# Shaping a minibinder against a bacterial helix-turn-helix protein

Our target was a bacterial protein containing a helix-turn-helix (HTH) domain.

Target sequence: MDRPTTRVLAALELLQTQGRISGSELARKLDVDVRTVRRYIGILEELGIPITADRGRFGGYALVAGFKLPPMMFTDDEALALSVGLLAARSLGLADAAPSIASAQAKLERVMPVRLNRRLRAIDETVALDL

Starting minibinder, 94 residues: SYEEFLDSLNLEELKLWVDSKIFYAELSKEDPESEIIAAIANAASNFIFFKAANGIISKEEAIKKLEEFFKELKEVKEKGGSKKEKLEVIVKYI

This is the structural model for those sequences.
């Protein structure tokens, strides 16, 4: 199945993790041709992602130094990160609204699978004990 | 699936989402507490799309919520709002 946005985002991930990478290496890792890689780079630039492109045998594409985006996928790990982040904010006194944090965690629990909710509750208990 | 939802976005919707990610990255650099706030904001915005990907809300509702969330959070930051005020906005959209 062709998933153009997902492949564009996979290209972005490679740029973030691999530093400077050639168009041919991107094509190989993404299983597309080099012309398609150029198209993905153009889309990323249109989205406002700052990419440098250098010619020559040591050239390739790189993100501008210091540019990094936070995670774009929502997985079990991102659900856990959200729960941990809310607990950390509460423990640091950043939110006097403990009821608001509890409400947010309840909303998260309503939409997550049972197996993940067990992990979320275990993390809540562990972080509370460490404080 | 979440990937199928992302593939459904047109360029304007994708740009909105990428712009929000750039904003969270900038917020994260201000200090260690802002790094925590930015991480929560990022996860909350992904959760909006996750709900749409799972049919809990429509795609149109998810895009509108992301627009409102990003606008409201930007306004709080631009007016010099506290980290508490930023967190209150984030929790509102979870």
């Amino acid at each position: 199945m062709d998933r153009p946005t997902t492949r564009v985002l996979a290209a972005l991930e490679l740029l973030q993790t691999q530093g400077r990478i050639s168009g041919s290496e991107l094509a190989r890792k993404l299983d597309v041709d080099v012309r398609t890689v150029r198209r993905y780079i153009g889309i990323l630039e249109e989205l406002g992602i700052p990419i440098t492109a250098d010619r020559g045998r040591f050239g390739g594409y790189a993100l501008v130094a210091g540019f990094k985006l936070p995670p774009m996928m929502f997985t079990d790990d991102e659900a856990l990160a959200l729960s941990v982040g809310l607990l950390a904010a509460r423990s640091l006194g950043l939110a006097d609204a403990a009821p608001s944090i509890a409400s947010a965690q309840a909303k998260l629990e309503r939409v997550m699978p049972v197996r993940l909710n067990r992990r979320l509750r275990a993390i809540d208990e562990t972080v509370a004990l460490d404080l | 699936s979440y990937e199928e939802f992302l593939d459904s976005l047109n360029l304007e919707e994708l740009k909105l989402w990428v712009d929000s990610k750039i904003f969270y990255a900038e917020l994260s650099k201000e200090d260690p507490e802002s790094e925590i706030i930015a991480a929560i904001a990022n996860a909350a915005s992904n959760f909006i799309f996750f709900k749409a990907a799972n049919g809990i809300i429509s795609k149109e509702e998810a895009i509108k919520k992301l627009e409102e969330f990003f606008k409201e959070l930007k306004e709080v930051k631009e007016k010099g709002g506290s980290k508490k005020e930023k967190l209150e906005v984030i929790v509102k959209y979870i």

The site centred on a target loop running from G66 to F74. On one side lay the target's N-terminus and the region around L47, and on the other a largely hydrophobic surface extending from L82 to M112.

Every structure and every effect on binding here came from computer models, with nothing measured. A script chose the mutations, and each design was built on and compared with the best so far, which we will call the reference.

## The central loop and its flanks

The first design, E4Q/K21M/I94Q, was predicted to diminish binding. Binder Q4 lost the salt bridge that glutamate had made with target R3. M21 still lay against target P70 and M72, but could not replace lysine's hydrogen bond to the P71 backbone. Q94 left the hydrophobic patch of target L82, L86 and A104 for R90. The whole binder also moved, pulling its Y2 off the loop, so no single mutation could be blamed.

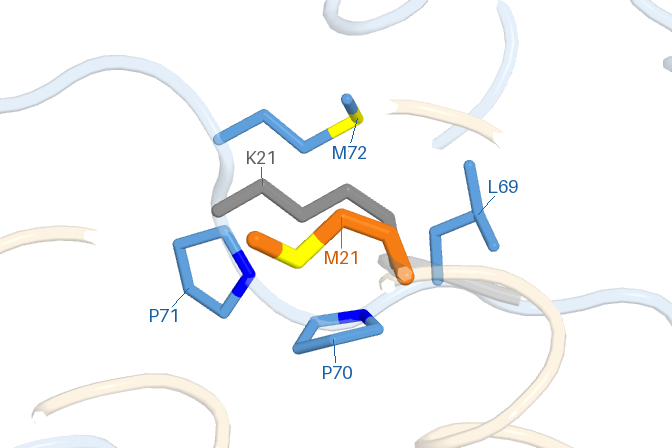
Binder mutation K21M beside target L69, P70, P71 and M72, with the old side chain gray, the new one orange and target residues blue, as in all the close-ups. Only one of the repeated predictions is pictured each time, with dashes for its possible hydrogen bonds; some don't hold up in repeat predictions, and the text doesn't count them.

N46Q, in binder helix 3, made the design less likely to bind, by the model. The asparagine had hydrogen-bonded to the backbone of target P71 and M73 while resting against F74. With glutamine, the complex could not be placed reliably. The amide was still there, which suggested that reach mattered: one extra methylene may have carried it past its partners.

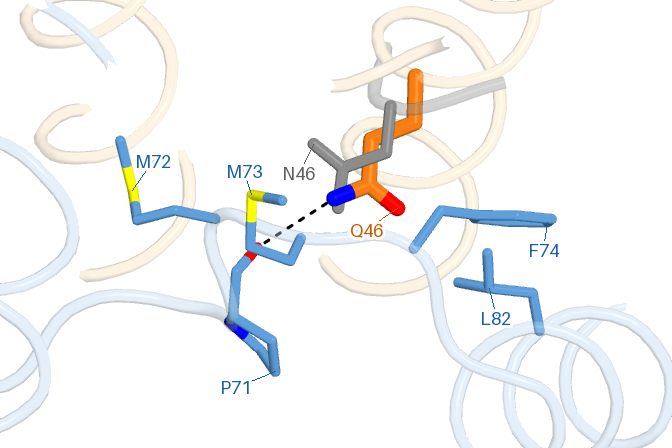
N46Q with target P71, M72, M73, F74 and L82.

K15F, in binder helix 2, was expected to hurt badly. The lysine had only grazed target E46 and L47, yet its replacement left no trustworthy arrangement of the complex. Perhaps a rigid ring suited this partly acidic edge less than a flexible, positive side chain, but such light contacts did not explain so large an effect.

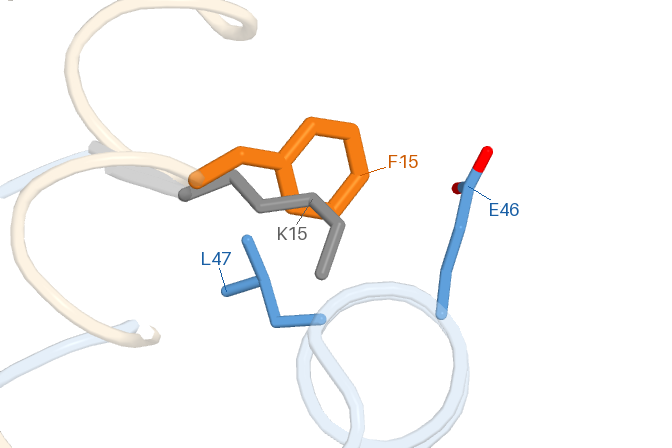
K15F next to target E46 and L47.

## Around target M73 and F74

For Y2H, near the start of binder helix 1, the model predicted essentially no change in binding. Tyrosine had hydrogen-bonded to the backbone of target M72 and leaned on M73 and F74, whereas histidine kept only M73. Elsewhere, binder N46 picked up M73 and F50 reached target V111, while other contacts slipped, possibly evening things out. The starting design remained the reference.

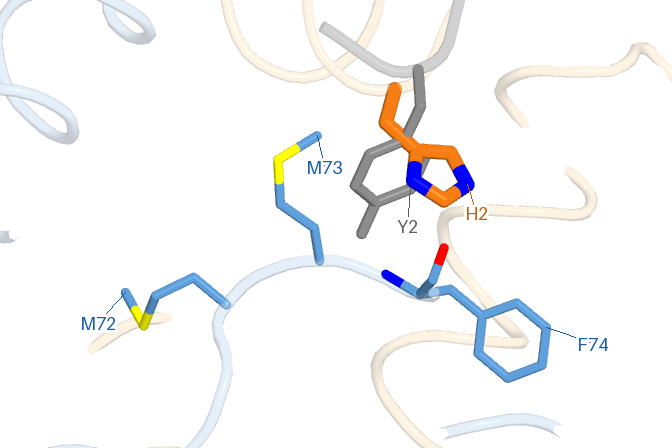
Y2H alongside target M72, M73 and F74.

K15Y/F47V/K84R was predicted to diminish binding sharply. With no dependable model of the complex, we could only ask what had been given up. Binder F47 had nestled among target F74, L108 and V111, a space valine would probably underfill. Binder K84 had formed a salt bridge with target D96, which arginine could in principle preserve. Position 15 again carried an aromatic ring, so the damage could not be pinned on F47V.

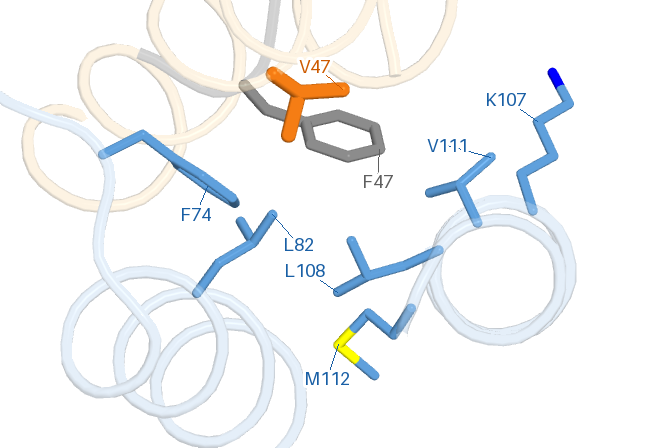
F47V among target F74, L82, K107, L108, V111 and M112.

Y2D left the design about as likely to bind as the reference, by the model, and was not kept. Like histidine, aspartate retained only the contact with target M73. Meanwhile binder L6 reached target L9, and binder N46 added a hydrogen bond to target E78. Since such different replacements were tolerated, the tyrosine's contacts seemed dispensable.

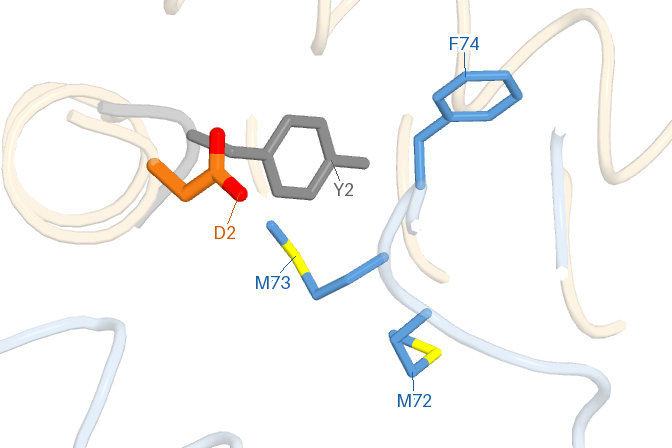
Y2D alongside target M72, M73 and F74.

N46H was expected to hurt. The binder's histidine hydrogen-bonded to the backbone of target P71 and F74 and lay along M72, M73 and F74, which looked respectable. But binder Y2 and N42 lost their hydrogen bonds to the loop, and binder F47 lost touch with target F74. As with glutamine, the likely trouble was a larger side chain in a place that fitted asparagine, here unsettling its neighbours.

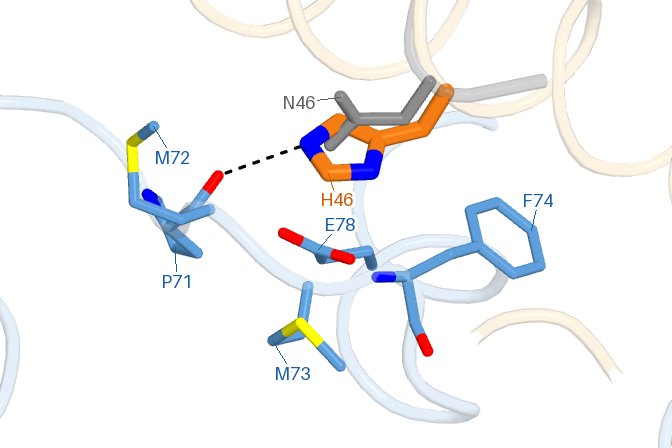
N46H with target P71, M72, M73, F74 and E78.

## The stretch from target F67 to P71

I22L, in binder helix 2, was expected neither to help nor to hurt. Leucine covered target F67 and L69 just as isoleucine had, so the branching of the side chain apparently mattered little. The reference stayed as it was.

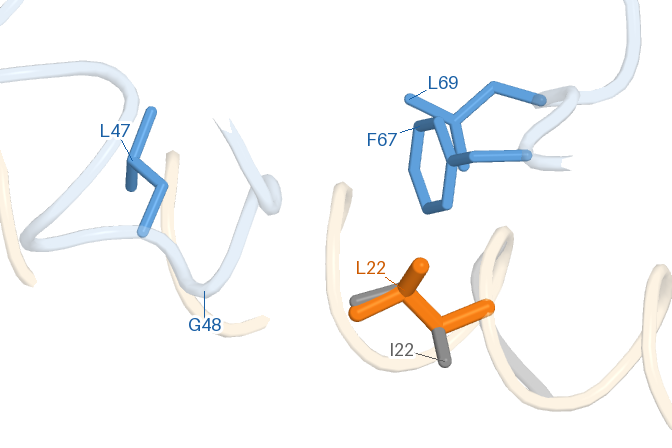
I22L facing target L47, G48, F67 and L69.

By the model, N42Y made the design far less likely to bind. This asparagine in binder helix 3 had sat against target P70 and hydrogen-bonded to the P71 backbone. Tyrosine gave no convincing complex. Its ring was probably too bulky for so close an approach, and its hydroxyl too distant to stand in for the amide.

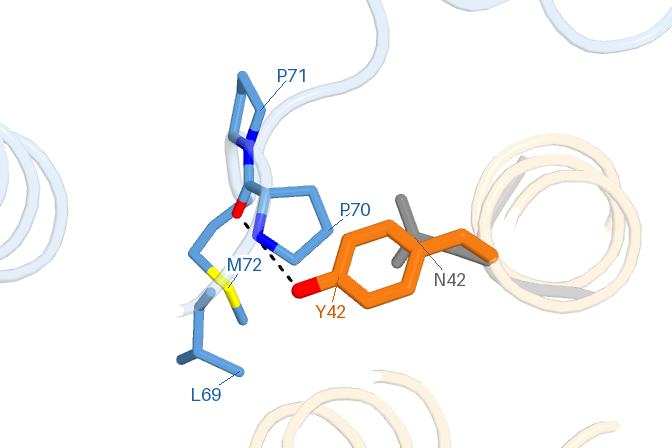
N42Y beside target L69, P70, P71 and M72.

A large drop in binding was also predicted for L6H/A25V/N46I, and the binder's placement was again uncertain. Binder L6 had offered a hydrophobic surface to target M73, while A25 had just brushed target K68 and P70. Isoleucine at 46 had no side-chain means of hydrogen-bonding to the loop. That made it a natural suspect, given the earlier results there, though the other mutations may have contributed.

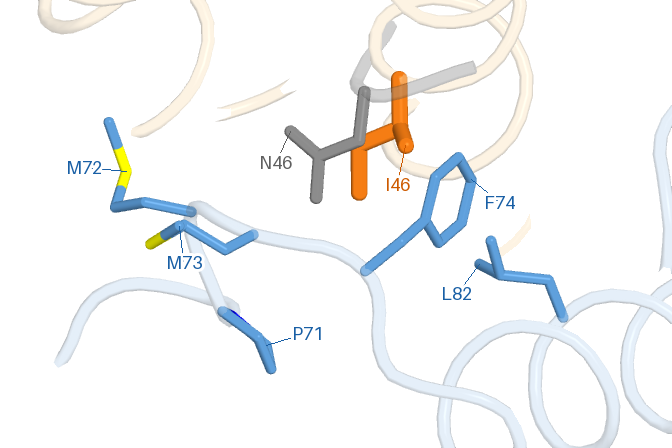
N46I with target P71, M72, M73, F74 and L82.

## The outer edges

L6G/L11I/E33I was predicted to diminish binding. Glycine at binder position 6 gave up target M73, and its flexibility may have loosened helix 1, where D7 lost its hydrogen bond to the target T5 backbone. Binder L11 had rested on target E46 and L47, but isoleucine only skimmed I43 and L47. Neither residue at position 33 engaged the target consistently. Weaker packing around binder helices 1 and 2 was a plausible cause.

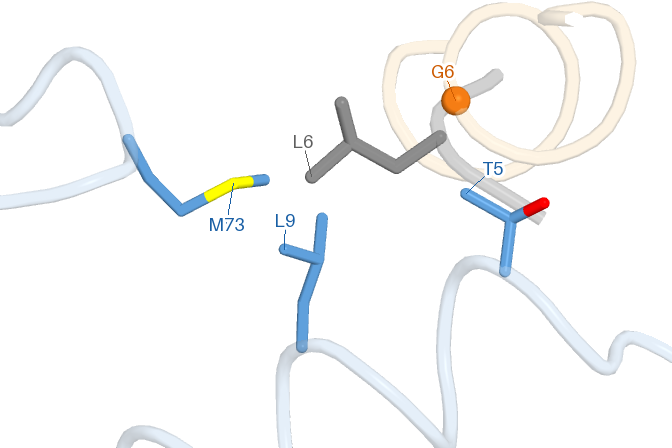
L6G near target T5, L9 and M73.

V91Y, in binder helix 5, made no real difference to predicted binding and was set aside. Valine had touched target S100, whereas tyrosine reached the hydrophobic L86 and I101. Binder F50, however, lost target M112. There seemed to be room for a ring here, but little net reward.

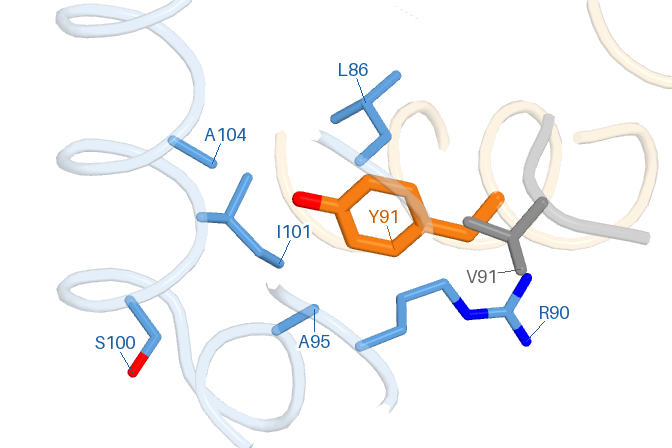
V91Y among target L86, R90, A95, S100, I101 and A104.

## Binder helix 2 and its neighbours

I22K was predicted to boost binding, and this design became the reference. The binder's lysine kept the contacts with target F67 and L69 and added a hydrogen bond to the backbone of G48. Lysine has a hydrocarbon stem ending in an amino group, so it could plausibly do the job of isoleucine or leucine while reaching a carbonyl that neither could satisfy.

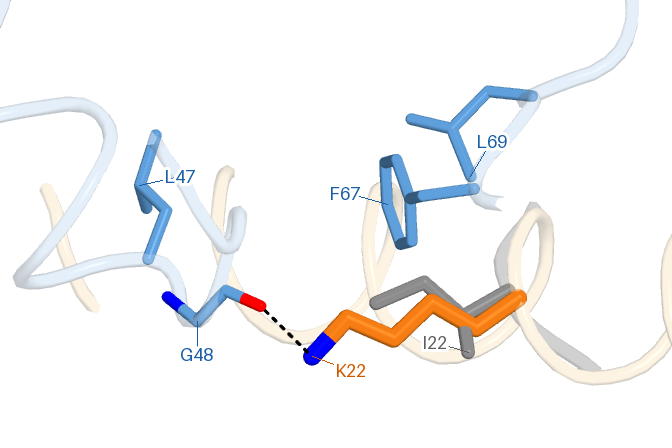
I22K facing target L47, G48, F67 and L69.

Against this new reference, L14F/A25L/E33L was expected to hurt. Each new side chain made more contact: binder F14 added target V8 and L9 to T5 and L47, L25 met target F67, and L33 settled against target L94. But binder L11 came away from target E46 and L47, and K22 moved its hydrogen bond from the G48 backbone to that of L47. The added bulk may have displaced helix 2 from a better fit.

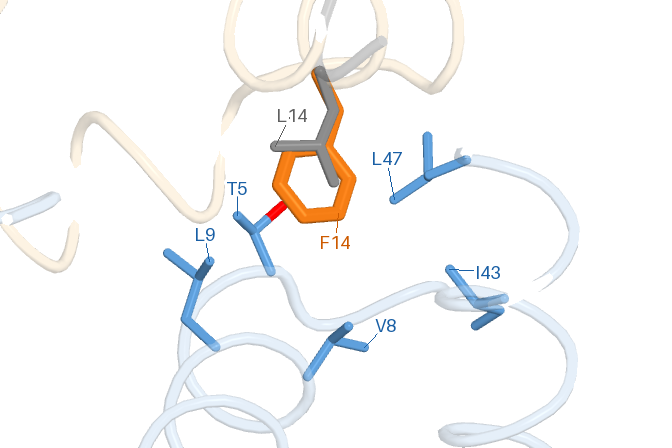
L14F with target T5, V8, L9, I43 and L47.

L6M/K22R/A25E was less likely to bind than the reference, by the model. Binder R22 reproduced lysine's contacts, including the hydrogen bond to target G48, and E25 lay against target K68 without a salt bridge. In the reference, binder L6 had touched target T6 and M73 and hydrogen-bonded to T5 through its backbone; methionine made only glancing contact with T5 and L9. Binder Y24 also left target P70. These losses pointed toward positions 6 and 25, without clearing the arginine.

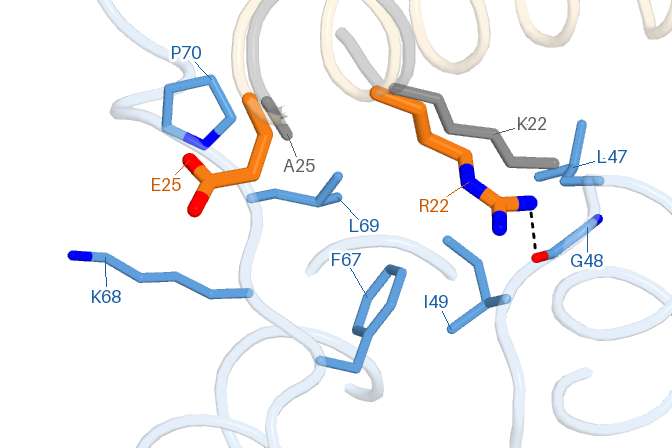
K22R and A25E with target L47, G48, I49, F67, K68, L69 and P70.

S8T/W17F/A43G was expected to help greatly, and it became the reference. Binder position 8 had no lasting contact with the target before or after. F17 kept target M72 but lost tryptophan's contact with L9. A43 had pressed against target L82, whereas glycine only brushed L82 and F74. Elsewhere, binder E3 gained a salt bridge with target R3, and binder L87 lost target A89. Smaller side chains might have let the helices settle more comfortably, but the contacts did not clearly explain the gain, and no mutation was tested alone.

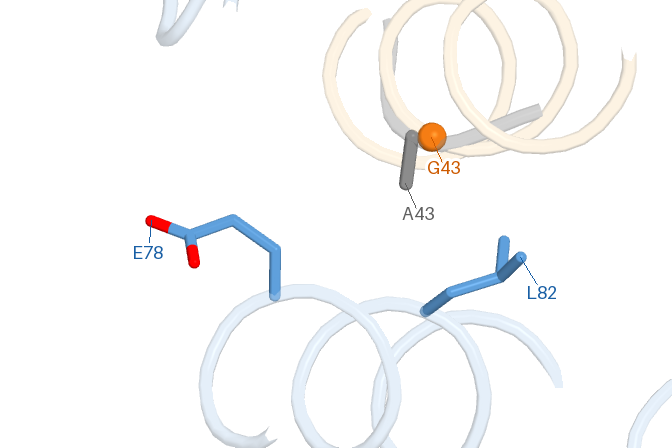
A43G near target E78 and L82.

## What this target wants

That last design was the best overall. It carried S8T, W17F, I22K and A43G, had a confidently modelled interface, and was far more likely to bind than the start, by the model.

Final sequence: SYEEFLDTLNLEELKLFVDSKKFYAELSKEDPESEIIAAIANGASNFIFFKAANGIISKEEAIKKLEEFFKELKEVKEKGGSKKEKLEVIVKYI

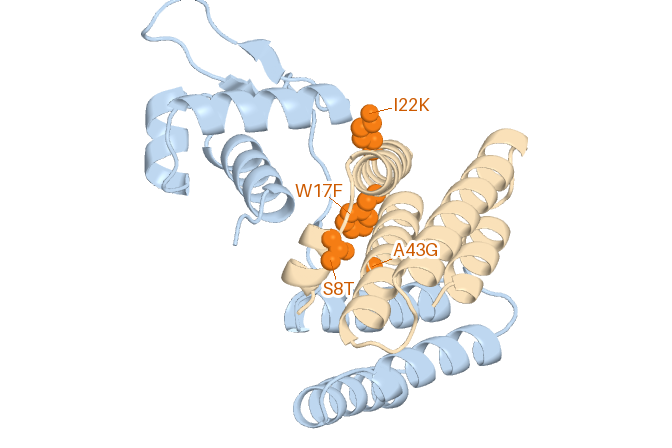
The whole final complex, with the target pale blue, the binder pale orange and side chains that differ from the start as orange spheres.

Above all, the predictions favored small polar side chains against the backbone of the target's central loop. Binder N42 and N46 filled that role at P71 and M73, and every design that replaced either fared worse. Binder K21 also hydrogen-bonded to P71. At binder position 22, lysine was preferred over isoleucine or leucine beside target F67 and L69, although its hydrogen bond to G48 did not persist in the final model.

Around that centre, the favored design kept hydrophobic binder residues: L6 on target M73, L11 and L14 near L47, F47 and F50 against F74 and V111, and I94 on L86 and A104. At the edges, binder E3 and D7 paired with target R3, and binder K84 with target D96. None of these was changed in isolation, and F17 and G43 were supported only as a package with T8.

Binder positions 2 and 91 tolerated the changes tried. The predictions argued against aromatic rings at 15 and larger side chains at 42 or 46, and more tentatively against replacing L6 or enlarging A25. On this target, extra contact alone was a poor guide to predicted binding; what appeared to count was a side chain that fitted without disturbing its neighbours.